# Tuning an antibody Fv against a helix-turn-helix regulator

The target is a helix-turn-helix transcriptional regulator from Eubacteriales: MPISYKKLFVLMQEKGLTTYRIRKESILSQSTLQNLRRGDNVSTEAIATLCRILHCQPGDIMEYVDD

The starting antibody Fv, numbered sequentially along each chain, is: VH: QVQLQESGPGLVKPSQTLSLTCSFSGFSLSTTGVSVGWIRQPSGKGLEWLAYIDYEGEKRYNPSLKSRLTISKDTSKNQVSLKITSVTAADTAVYFCARGLGPNFDYWGQGTLVTVSS VL: DIQMTQSTSSLSASVGDRVTITCRASQRIYFALAWYQQKPGKAVKLLIYYTDYLYSGVPSRFSGSGSGTDYTLTISSLQQEDFATYFCQQQDDDSATFGQGTKLEIK

Computed backbone of the complex, before any changes:
């Protein structure tokens, strides 16, 4: 789990984007959302989708953490 | 300038329906990501969230109270309403409305006391 | 439901003290925790969101930390205006459960 998506969830909160809306609108699968929450593997397509919706860059939503 | 103000009956008899209105200014409930929620606090006790309604009309309720709660909005009037049916003395509390952004309530009203008494 | 426990209901301190208030979740909440300040006669204020992010306009003497089930609010140098009741709140999914509150009183 060397990748943290804490920055993603913070940015989502600041913009009012909820995980419920992501699920309801089928923006990402439920398994992808769980992987993001836990810092597990996700596709670069998922990262690109989030960056488009949040108007940001990958470095704004993810961070390498020393394991 | 974001402001919210609660309006309620002050005194309600047991078994009746409690109706509360939140009037707000300085933001719109049509704005993406925004919600308005209700939180209550019995005297000398902690905070208990009750419900919220968001910019798309999605409603969330405290599961322990869900059967008694109805939240609604009037976006054109900048108002959110909450009804609580079949009230008892346990519903005596200060009732707050608050603006939500995501899961957090960043602006709160001052609260309105509702007493349930015979 | 995720239950939030603030084991200390009341805490006495003096101006200038470093104060730590704790909050425990009944299960992992993955940093989805906020801190609020309540004073009598005043609107409740959001202080900290998502564990350690300071809400706009909140003094830098407030900070948050934690992981897993255990989270803390720290006031590095207590000021007269900081005497209040502090609540934690989790929002890991679609719930918004508050802790019972910790009242911070002047010694």
């Amino acid at each position: 789990m060397p990748i943290s998506y804490k920055k993603l969830f913070v940015l989502m909160q600041e913009k009012g984007l909820t995980t419920y809306r992501i699920r309801k609108e089928s923006i990402l699968s439920q398994s992808t959302l769980q992987n993001l929450r836990r810092g597990d593997n996700v596709s670069t397509e998922a990262i690109a989708t989030l960056c488009r919706i949040l108007h940001c860059q990958p470095g704004d939503i993810m961070e390498y953490v020393d394991d | 300038q974001v402001q919210l103000q609660e309006s309620g009956p002050g005194l309600v008899k047991p078994s009746q329906t409690l109706s509360l209105t939140c009037s707000f200014s300085g933001f719109s409930l049509s704005t993406t990501g925004v919600s308005v929620g209700w939180i209550r606090q019995p005297s000398g006790k902690g905070l208990e969230w009750l419900a919220y309604i968001d910019y798309e009309g999605e409603k969330r309720y405290n599961p322990s109270l869900k059967s008694r709660l109805t939240i609604s909005k009037d976006t054109s009037k900048n108002q959110v309403s909450l009804k609580i049916t079949s009230v008892t003395a346990a519903d005596t509390a200060v009732y707050f409305c608050a603006r939500g952004l995501g899961p957090n309530f960043d602006y709160w009203g001052q609260g309105t006391l509702v007493t349930v008494s015979s | 439901d995720i239950q939030m426990t603030q084991s200390t209901s009341s805490l006495s301190a003096s101006v200038g003290d470093r104060v730590t208030i704790t909050c425990r979740a009944s299960q992992r909440i993955y940093f989805a925790l906020a801190w609020y300040q309540q004073k009598p006669g005043k609107a409740v204020k959001l202080l900290i969101y998502y564990t350690d992010y300071l809400y706009s306009g909140v003094p830098s003497r407030f900070s948050g930390s934690g992981s897993g089930t255990d989270y803390t609010l720290t006031i590095s140098s207590l000021q007269q205006e900081d005497f209040a009741t502090y609540f934690c709140q989790q929002q890991d999914d679609d719930s918004a459960t508050f802790g019972q509150g910790t009242k911070l009183e002047i010694k």

All structures and binding effects here are computed rather than measured, so they may be mistaken.

## CDR-H2 and the light-chain loops

The short version for trial 1, heavy-chain Asp54Glu: likely no change in predicted binding. Asp54 has no stable target contact, and the longer glutamate only grazes target Thr18 and Tyr20. The pose shifts, gaining a salt bridge from heavy-chain Glu56 to target Lys24 but losing the hydrogen bond from light-chain Tyr49 to target Glu14. Such trades may cancel. The starting design remains the reference, the best design so far.

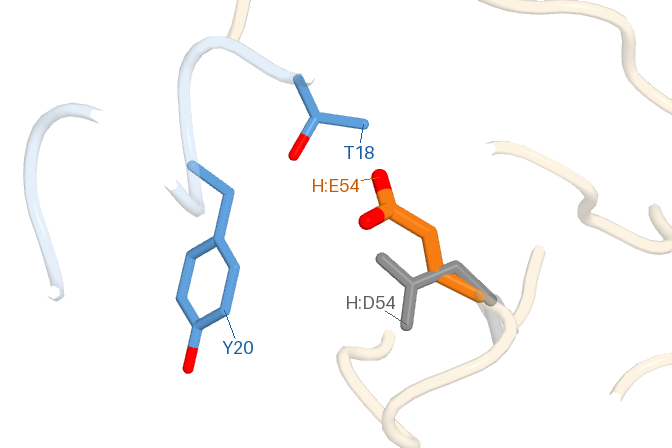
Heavy-chain Asp54Glu near target Thr18 and Tyr20, with the old binder laid onto the new pose, the old side chain gray, the new one orange and target residues blue. In every panel, a dashed line is a polar contact in that particular model; the text follows the consensus of the predictions, so the two can differ.

In trial 2, what happens to predicted binding with heavy-chain Gly33Ile + light-chain Tyr50Ile is that it goes down. Light-chain Tyr50 lies against target Lys6, Phe9, Val10 and Gln13, and isoleucine no longer reaches Gln13. Heavy-chain Ile33 meets target Thr18, but the pose moves and heavy-chain Glu58 loses target Tyr20. Either swap could be responsible.

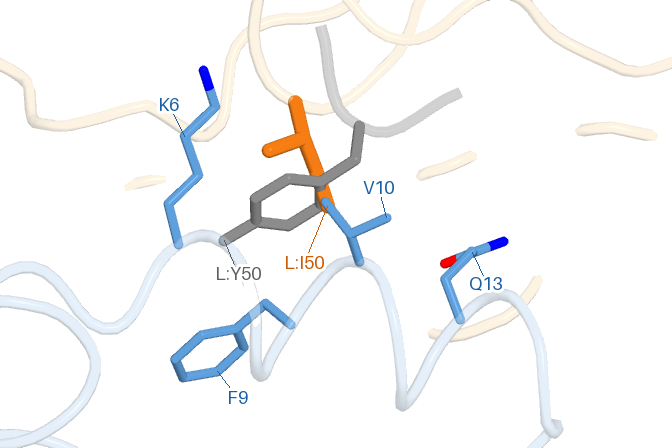
Light-chain Tyr50Ile with target Lys6, Phe9, Val10 and Gln13.

Judged against the reference, trial 3, heavy-chain Tyr55Gln + light-chain Asp94Tyr, gives much weaker predicted binding. Heavy-chain Tyr55 rests against target Arg21, which glutamine hardly reaches. Light-chain Tyr94 contacts target Tyr20 and Arg23, but offers Arg23 a hydrogen bond where aspartate makes a salt bridge. The new ring apparently cannot repay the combined loss of packing and charge.

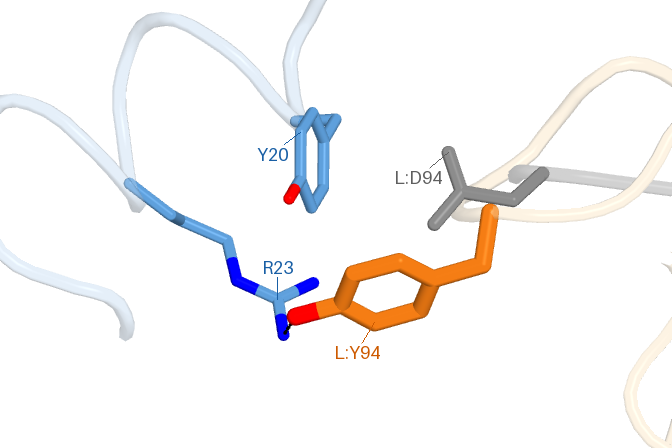
Light-chain Asp94Tyr with target Tyr20 and Arg23.

The short version for trial 4, heavy-chain Ser35Gly + light-chain Asp94Gly: worse predicted binding. Heavy-chain position 35 has no lasting target contact either way. Light-chain Gly94 gives up the salt bridge to target Arg23, again suggesting that the acid matters, although either glycine could also loosen the backbone.

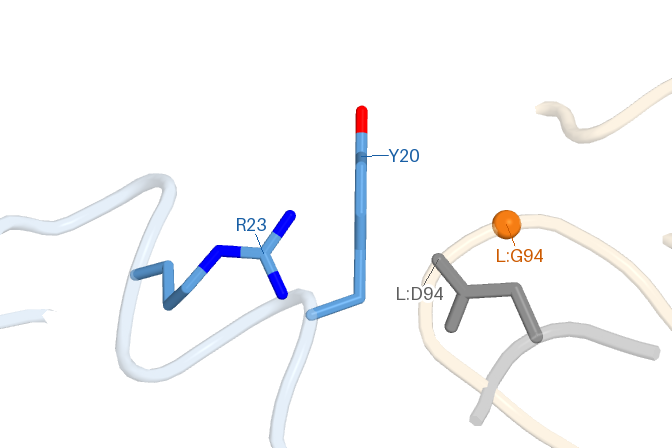
Light-chain Asp94Gly with target Tyr20 and Arg23.

With heavy-chain Arg60Asn + light-chain Asp52Thr in trial 5, predicted binding drops sharply. The shorter heavy-chain Asn60 loses most of its contact with target Tyr20. Light-chain Thr52 reduces a salt bridge with target Lys6 to a hydrogen bond, and light-chain Asp94 loses its bridge to target Arg23, so the damage appears spread across several sites.

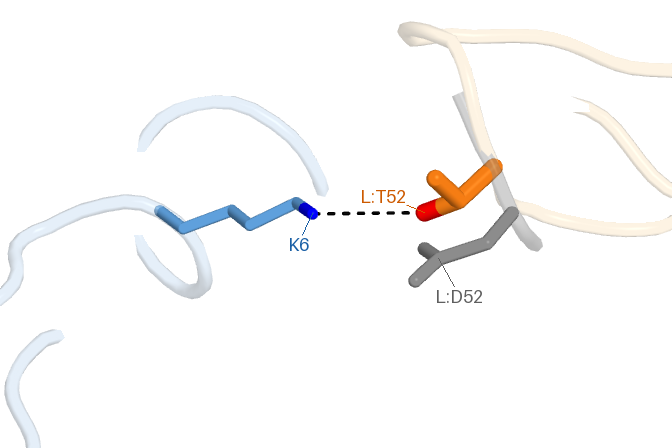
Light-chain Asp52Thr with target Lys6.

## Around target Gln13, Glu14 and Arg23

Against the reference, trial 6, heavy-chain Asn104Asp + light-chain Asp93Gly, confers greatly diminished predicted binding. In the reference, heavy-chain Asn104 hydrogen-bonds to target Gln13, and light-chain Asp93 pairs with target Arg23. The swaps remove a side-chain hydrogen-bond donor and that pairing acid, but the variant cannot be placed reliably, so its contacts are unknown.

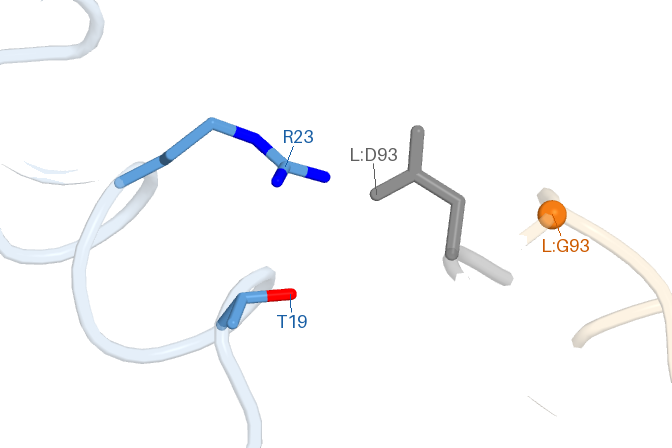
Light-chain Asp93Gly, laid onto the earlier design's pose, with target Thr19 and Arg23.

The short version for trial 7, light-chain Tyr49Asn + Tyr50Ala: far worse predicted binding. Together the tyrosines cover the target helix from Lys6 to Glu14, with light-chain Tyr49 hydrogen-bonding to the latter. No dependable pose emerges for the variant. Two small side chains plausibly leave too little surface to hold this helix.

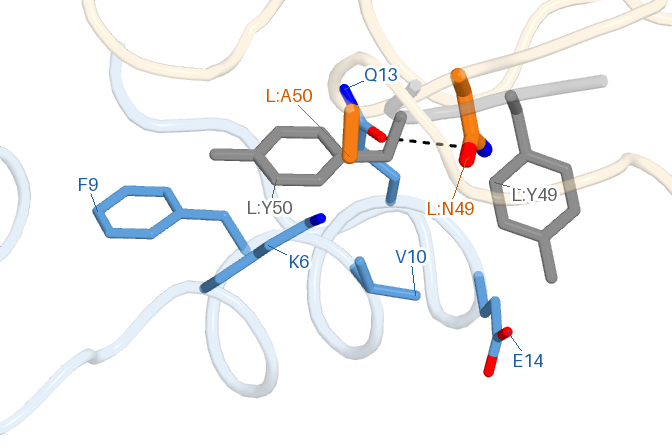
Light-chain Tyr49Asn + Tyr50Ala with target Lys6, Phe9, Val10, Gln13 and Glu14.

## The heavy chain and the target's Tyr20 helix

What happens to predicted binding with heavy-chain Glu58Asp, trial 8, is that it goes up. Glutamate packs against target Tyr20 and hydrogen-bonds to it. Aspartate loses that bond but keeps the packing, leans on target Lys24, and forms salt bridges with target Arg21 and Lys24. The same charge, one methylene shorter, seems better placed for these basic residues. Light-chain Asp94 also gains hydrogen bonds to target Thr19 and the Tyr20 backbone. This variant becomes the reference.

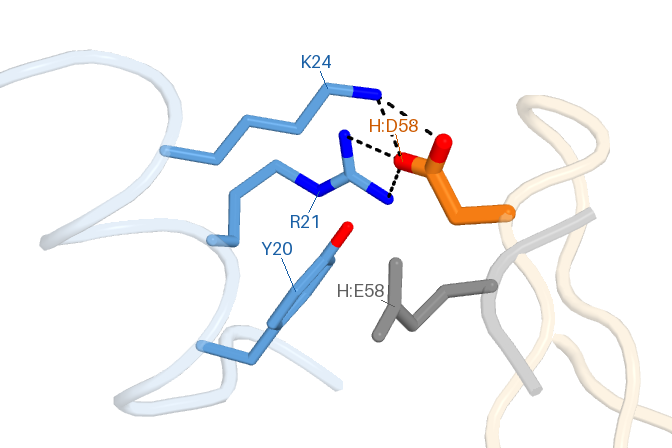
Heavy-chain Glu58Asp with target Tyr20, Arg21 and Lys24.

Judged against that reference, trial 9, heavy-chain Arg60Ile + Leu101Arg, confers improved predicted binding. Ile60 keeps the contact with target Tyr20 that asparagine largely loses, so nonpolar bulk may be what counts there. Heavy-chain position 101 moves its packing from target Glu14 to Gly16. These contacts do not clearly explain the gain or single out a swap. Both carry forward.

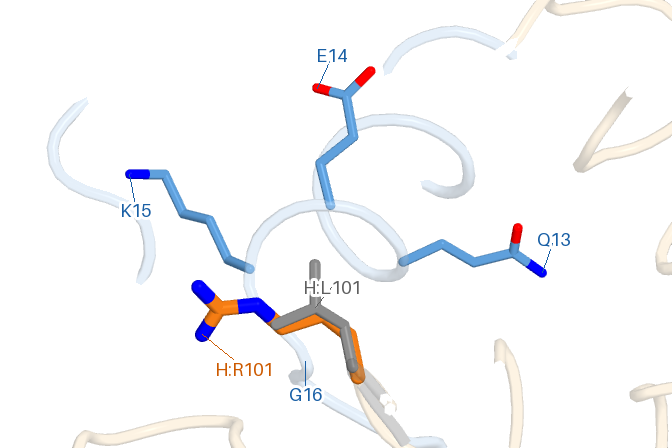
Heavy-chain Leu101Arg with target Gln13, Glu14, Lys15 and Gly16.

The short version for trial 10, heavy-chain Asp54Glu + light-chain Asp94Gly: much worse predicted binding. Heavy-chain Asp54 now has a salt bridge to target Arg21, which glutamate fails to keep, although heavy-chain Glu56 picks one up. Light-chain Gly94 again forfeits target Arg23. Notice that Asp54Glu, neutral in trial 1, now has something to lose, though its share of the decline is unknown.

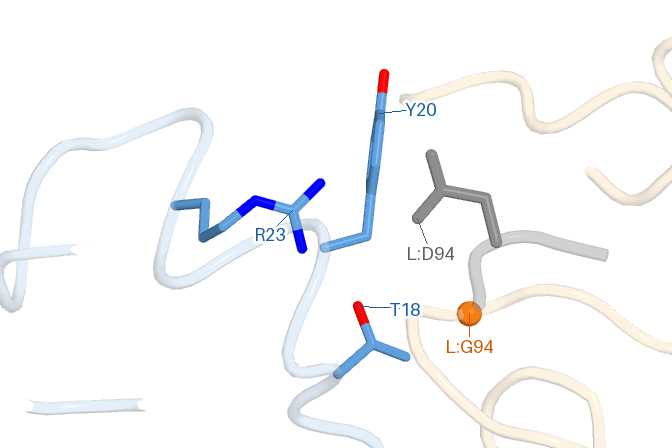
Light-chain Asp94Gly with target Thr18, Tyr20 and Arg23.

With heavy-chain Asp58Val + light-chain Ala32Thr in trial 11, predicted binding falls steeply. Valine still meets target Tyr20 but cannot form salt bridges with Arg21 or Lys24. Heavy-chain Asp54 and light-chain Asp94 lose their bridges too. Light-chain position 32 gives up only a glancing contact with target Gln13, making the missing acid the likelier cause.

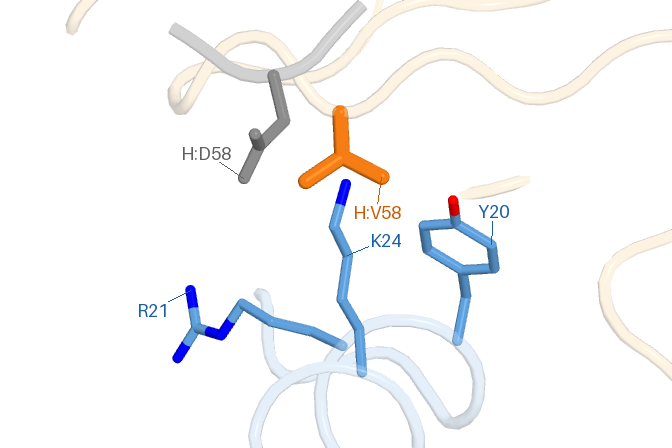
Heavy-chain Asp58Val with target Tyr20, Arg21 and Lys24.

Relative to the reference, trial 12, heavy-chain Gly33Gln + Asp58Ile, is predicted to bind far more weakly. Gln33 finds no steady partner. Ile58 preserves packing against target Tyr20 and Lys24, yet the salt bridges from heavy-chain positions 58 and 54 disappear. Filling this space seems a poor substitute for matching its charge.

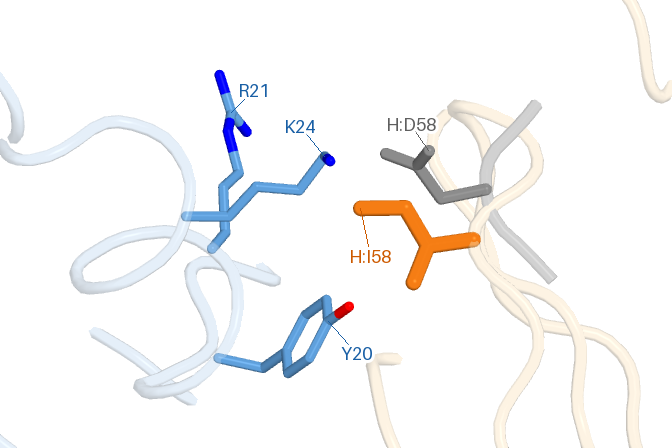
Heavy-chain Asp58Ile with target Tyr20, Arg21 and Lys24.

## The light-chain tyrosines and the CDR-H2 acids

The short version for trial 13, light-chain Tyr50Pro + Asp52Leu: far worse predicted binding. The swaps remove both the ring lying along the target helix and the acid paired with target Lys6. Proline may also distort the loop, but the modelled pose is too uncertain to show new contacts.

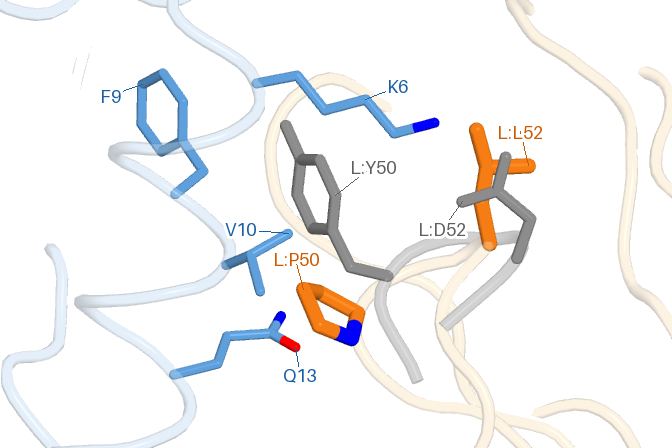
Light-chain Tyr50Pro + Asp52Leu, laid onto the earlier design's pose, with target Lys6, Phe9, Val10 and Gln13.

In trial 14, heavy-chain Glu56Gln + Asp58Lys sends predicted binding a long way down. Gln56 removes a negative charge near target Glu25 but loses most of its packing on target Arg21. Lys58 keeps target Tyr20 while putting a positive charge where an acid pairs with target Arg21 and Lys24. That reversal probably outweighs any relief, and heavy-chain Asp54 and light-chain Asp94 also lose their bridges.

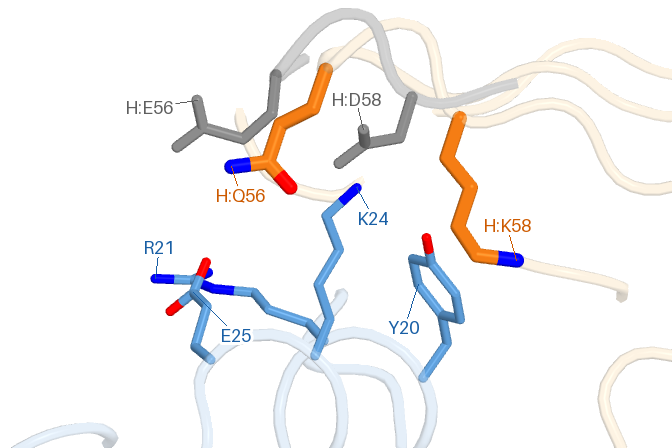
Heavy-chain Glu56Gln + Asp58Lys with target Tyr20, Arg21, Lys24 and Glu25.

Judged against the reference, trial 15, light-chain Tyr30Gly, confers diminished predicted binding. Tyrosine hydrogen-bonds to target Gln34 and rests on Arg37, whereas glycine only skims target Arg37 and Arg38. The pose shifts, and light-chain Tyr49 loses target Glu14. This lone swap suggests that the side chain helps seat the whole light chain.

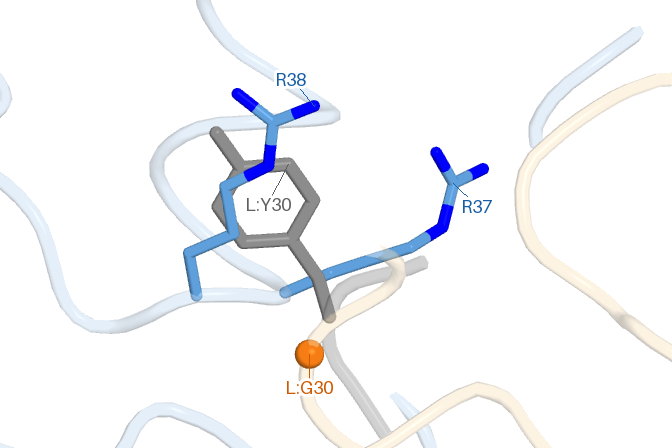
Light-chain Tyr30Gly, with the old binder laid onto the new pose, beside target Arg37 and Arg38.

The short version for trial 16, light-chain Tyr49Arg + Tyr53Met: better predicted binding. Arg49, a framework residue, replaces a hydrogen bond and packing at target Glu14 with a salt bridge. Met53 lets go of target Lys6 but keeps the nonpolar Val10. Heavy-chain Tyr55 gains hydrogen bonds to target Arg21 and the Lys15 backbone, while light-chain Asp92 loses its bridge to target Arg37. The new charge pair is a plausible cause, but neither swap is tested alone. Both join the reference.

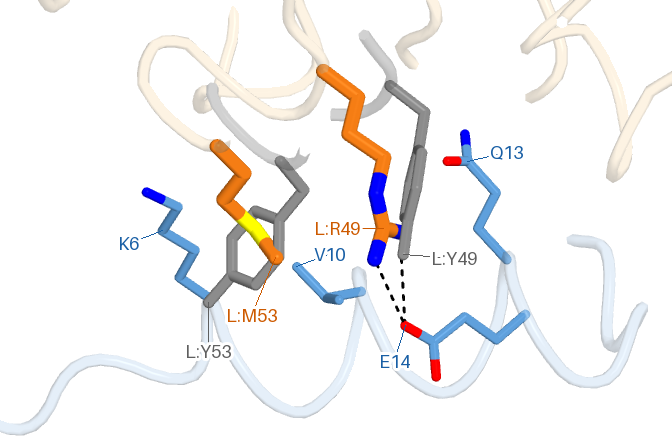
Light-chain Tyr49Arg + Tyr53Met with target Lys6, Val10, Gln13 and Glu14.

With heavy-chain Gly33Ser + Asp54Asn in trial 17, predicted binding goes down sharply. Ser33 gains packing on target Lys15. Asn54, similar in size to aspartate but neutral, loses the bridge to target Arg21. Although heavy-chain Glu56 takes up that arginine, heavy-chain Tyr55 loses its hydrogen bond to it, and heavy-chain Asp58 its bridge to target Lys24. The loop's contacts seem to depend on one another.

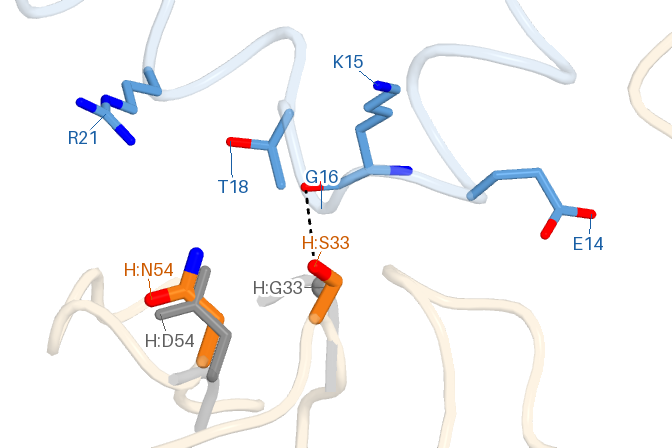
Heavy-chain Gly33Ser + Asp54Asn with target Glu14, Lys15, Gly16, Thr18 and Arg21.

Against the reference, trial 18, light-chain Tyr30Gln + Tyr50Met, gives weaker predicted binding. Both replacements keep their packing partners, but hydrogen bonds to target Gln34 and the Phe9 backbone vanish. Other contacts appear, including a hydrogen bond from light-chain Gln30 to the target Arg38 backbone, so contacts alone do not explain the decline. Rigid rings may fit better than flexible chains.

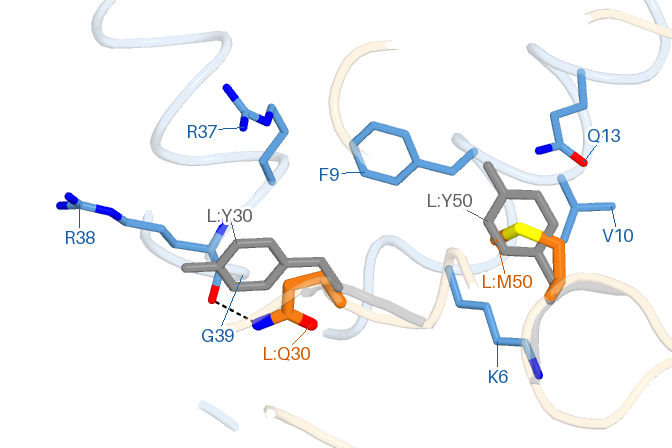
Light-chain Tyr30Gln + Tyr50Met with target Lys6, Phe9, Val10, Gln13, Arg37, Arg38 and Gly39.

## The whole interface

The best design comes from trial 16, carrying heavy-chain Glu58Asp + Arg60Ile + Leu101Arg and light-chain Tyr49Arg + Tyr53Met. Its interface is confidently modelled, and it is predicted to bind far better than the start.

Its sequence is: VH: QVQLQESGPGLVKPSQTLSLTCSFSGFSLSTTGVSVGWIRQPSGKGLEWLAYIDYEGDKIYNPSLKSRLTISKDTSKNQVSLKITSVTAADTAVYFCARGRGPNFDYWGQGTLVTVSS VL: DIQMTQSTSSLSASVGDRVTITCRASQRIYFALAWYQQKPGKAVKLLIRYTDMLYSGVPSRFSGSGSGTDYTLTISSLQQEDFATYFCQQQDDDSATFGQGTKLEIK

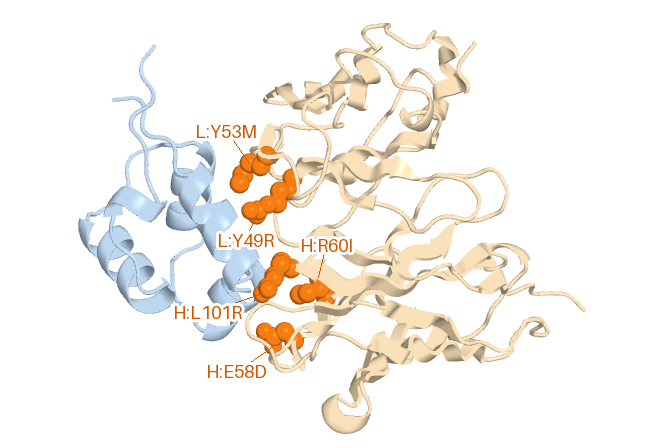
The final complex, with the target pale blue, the binder pale orange and side chains that differ from the start as orange spheres.

The predictions favor well-placed acids facing this target's basic residues. Heavy-chain Asp58, the only improvement isolated by a single swap, pairs with target Arg21 and Lys24, and heavy-chain Asp54 shares Arg21. Light-chain Asp52 meets target Lys6, and light-chain Asp93 meets target Arg23 and Arg37. Light-chain Asp94 ends up hydrogen-bonding to target Thr19 and the Tyr20 backbone.

Around target Glu14, they favor arginine at light-chain 49 and heavy-chain 101. For packing, they favor tyrosines at light-chain 30 and 50 and heavy-chain 55, with nonpolar heavy-chain Ile60 on target Tyr20 and light-chain Met53 on target Val10. Most of these preferences rest on paired swaps.

The predictions argue against neutralizing or reversing the interface aspartates, trading those three tyrosines for smaller or more flexible residues, and, less certainly, enlarging heavy-chain Gly33.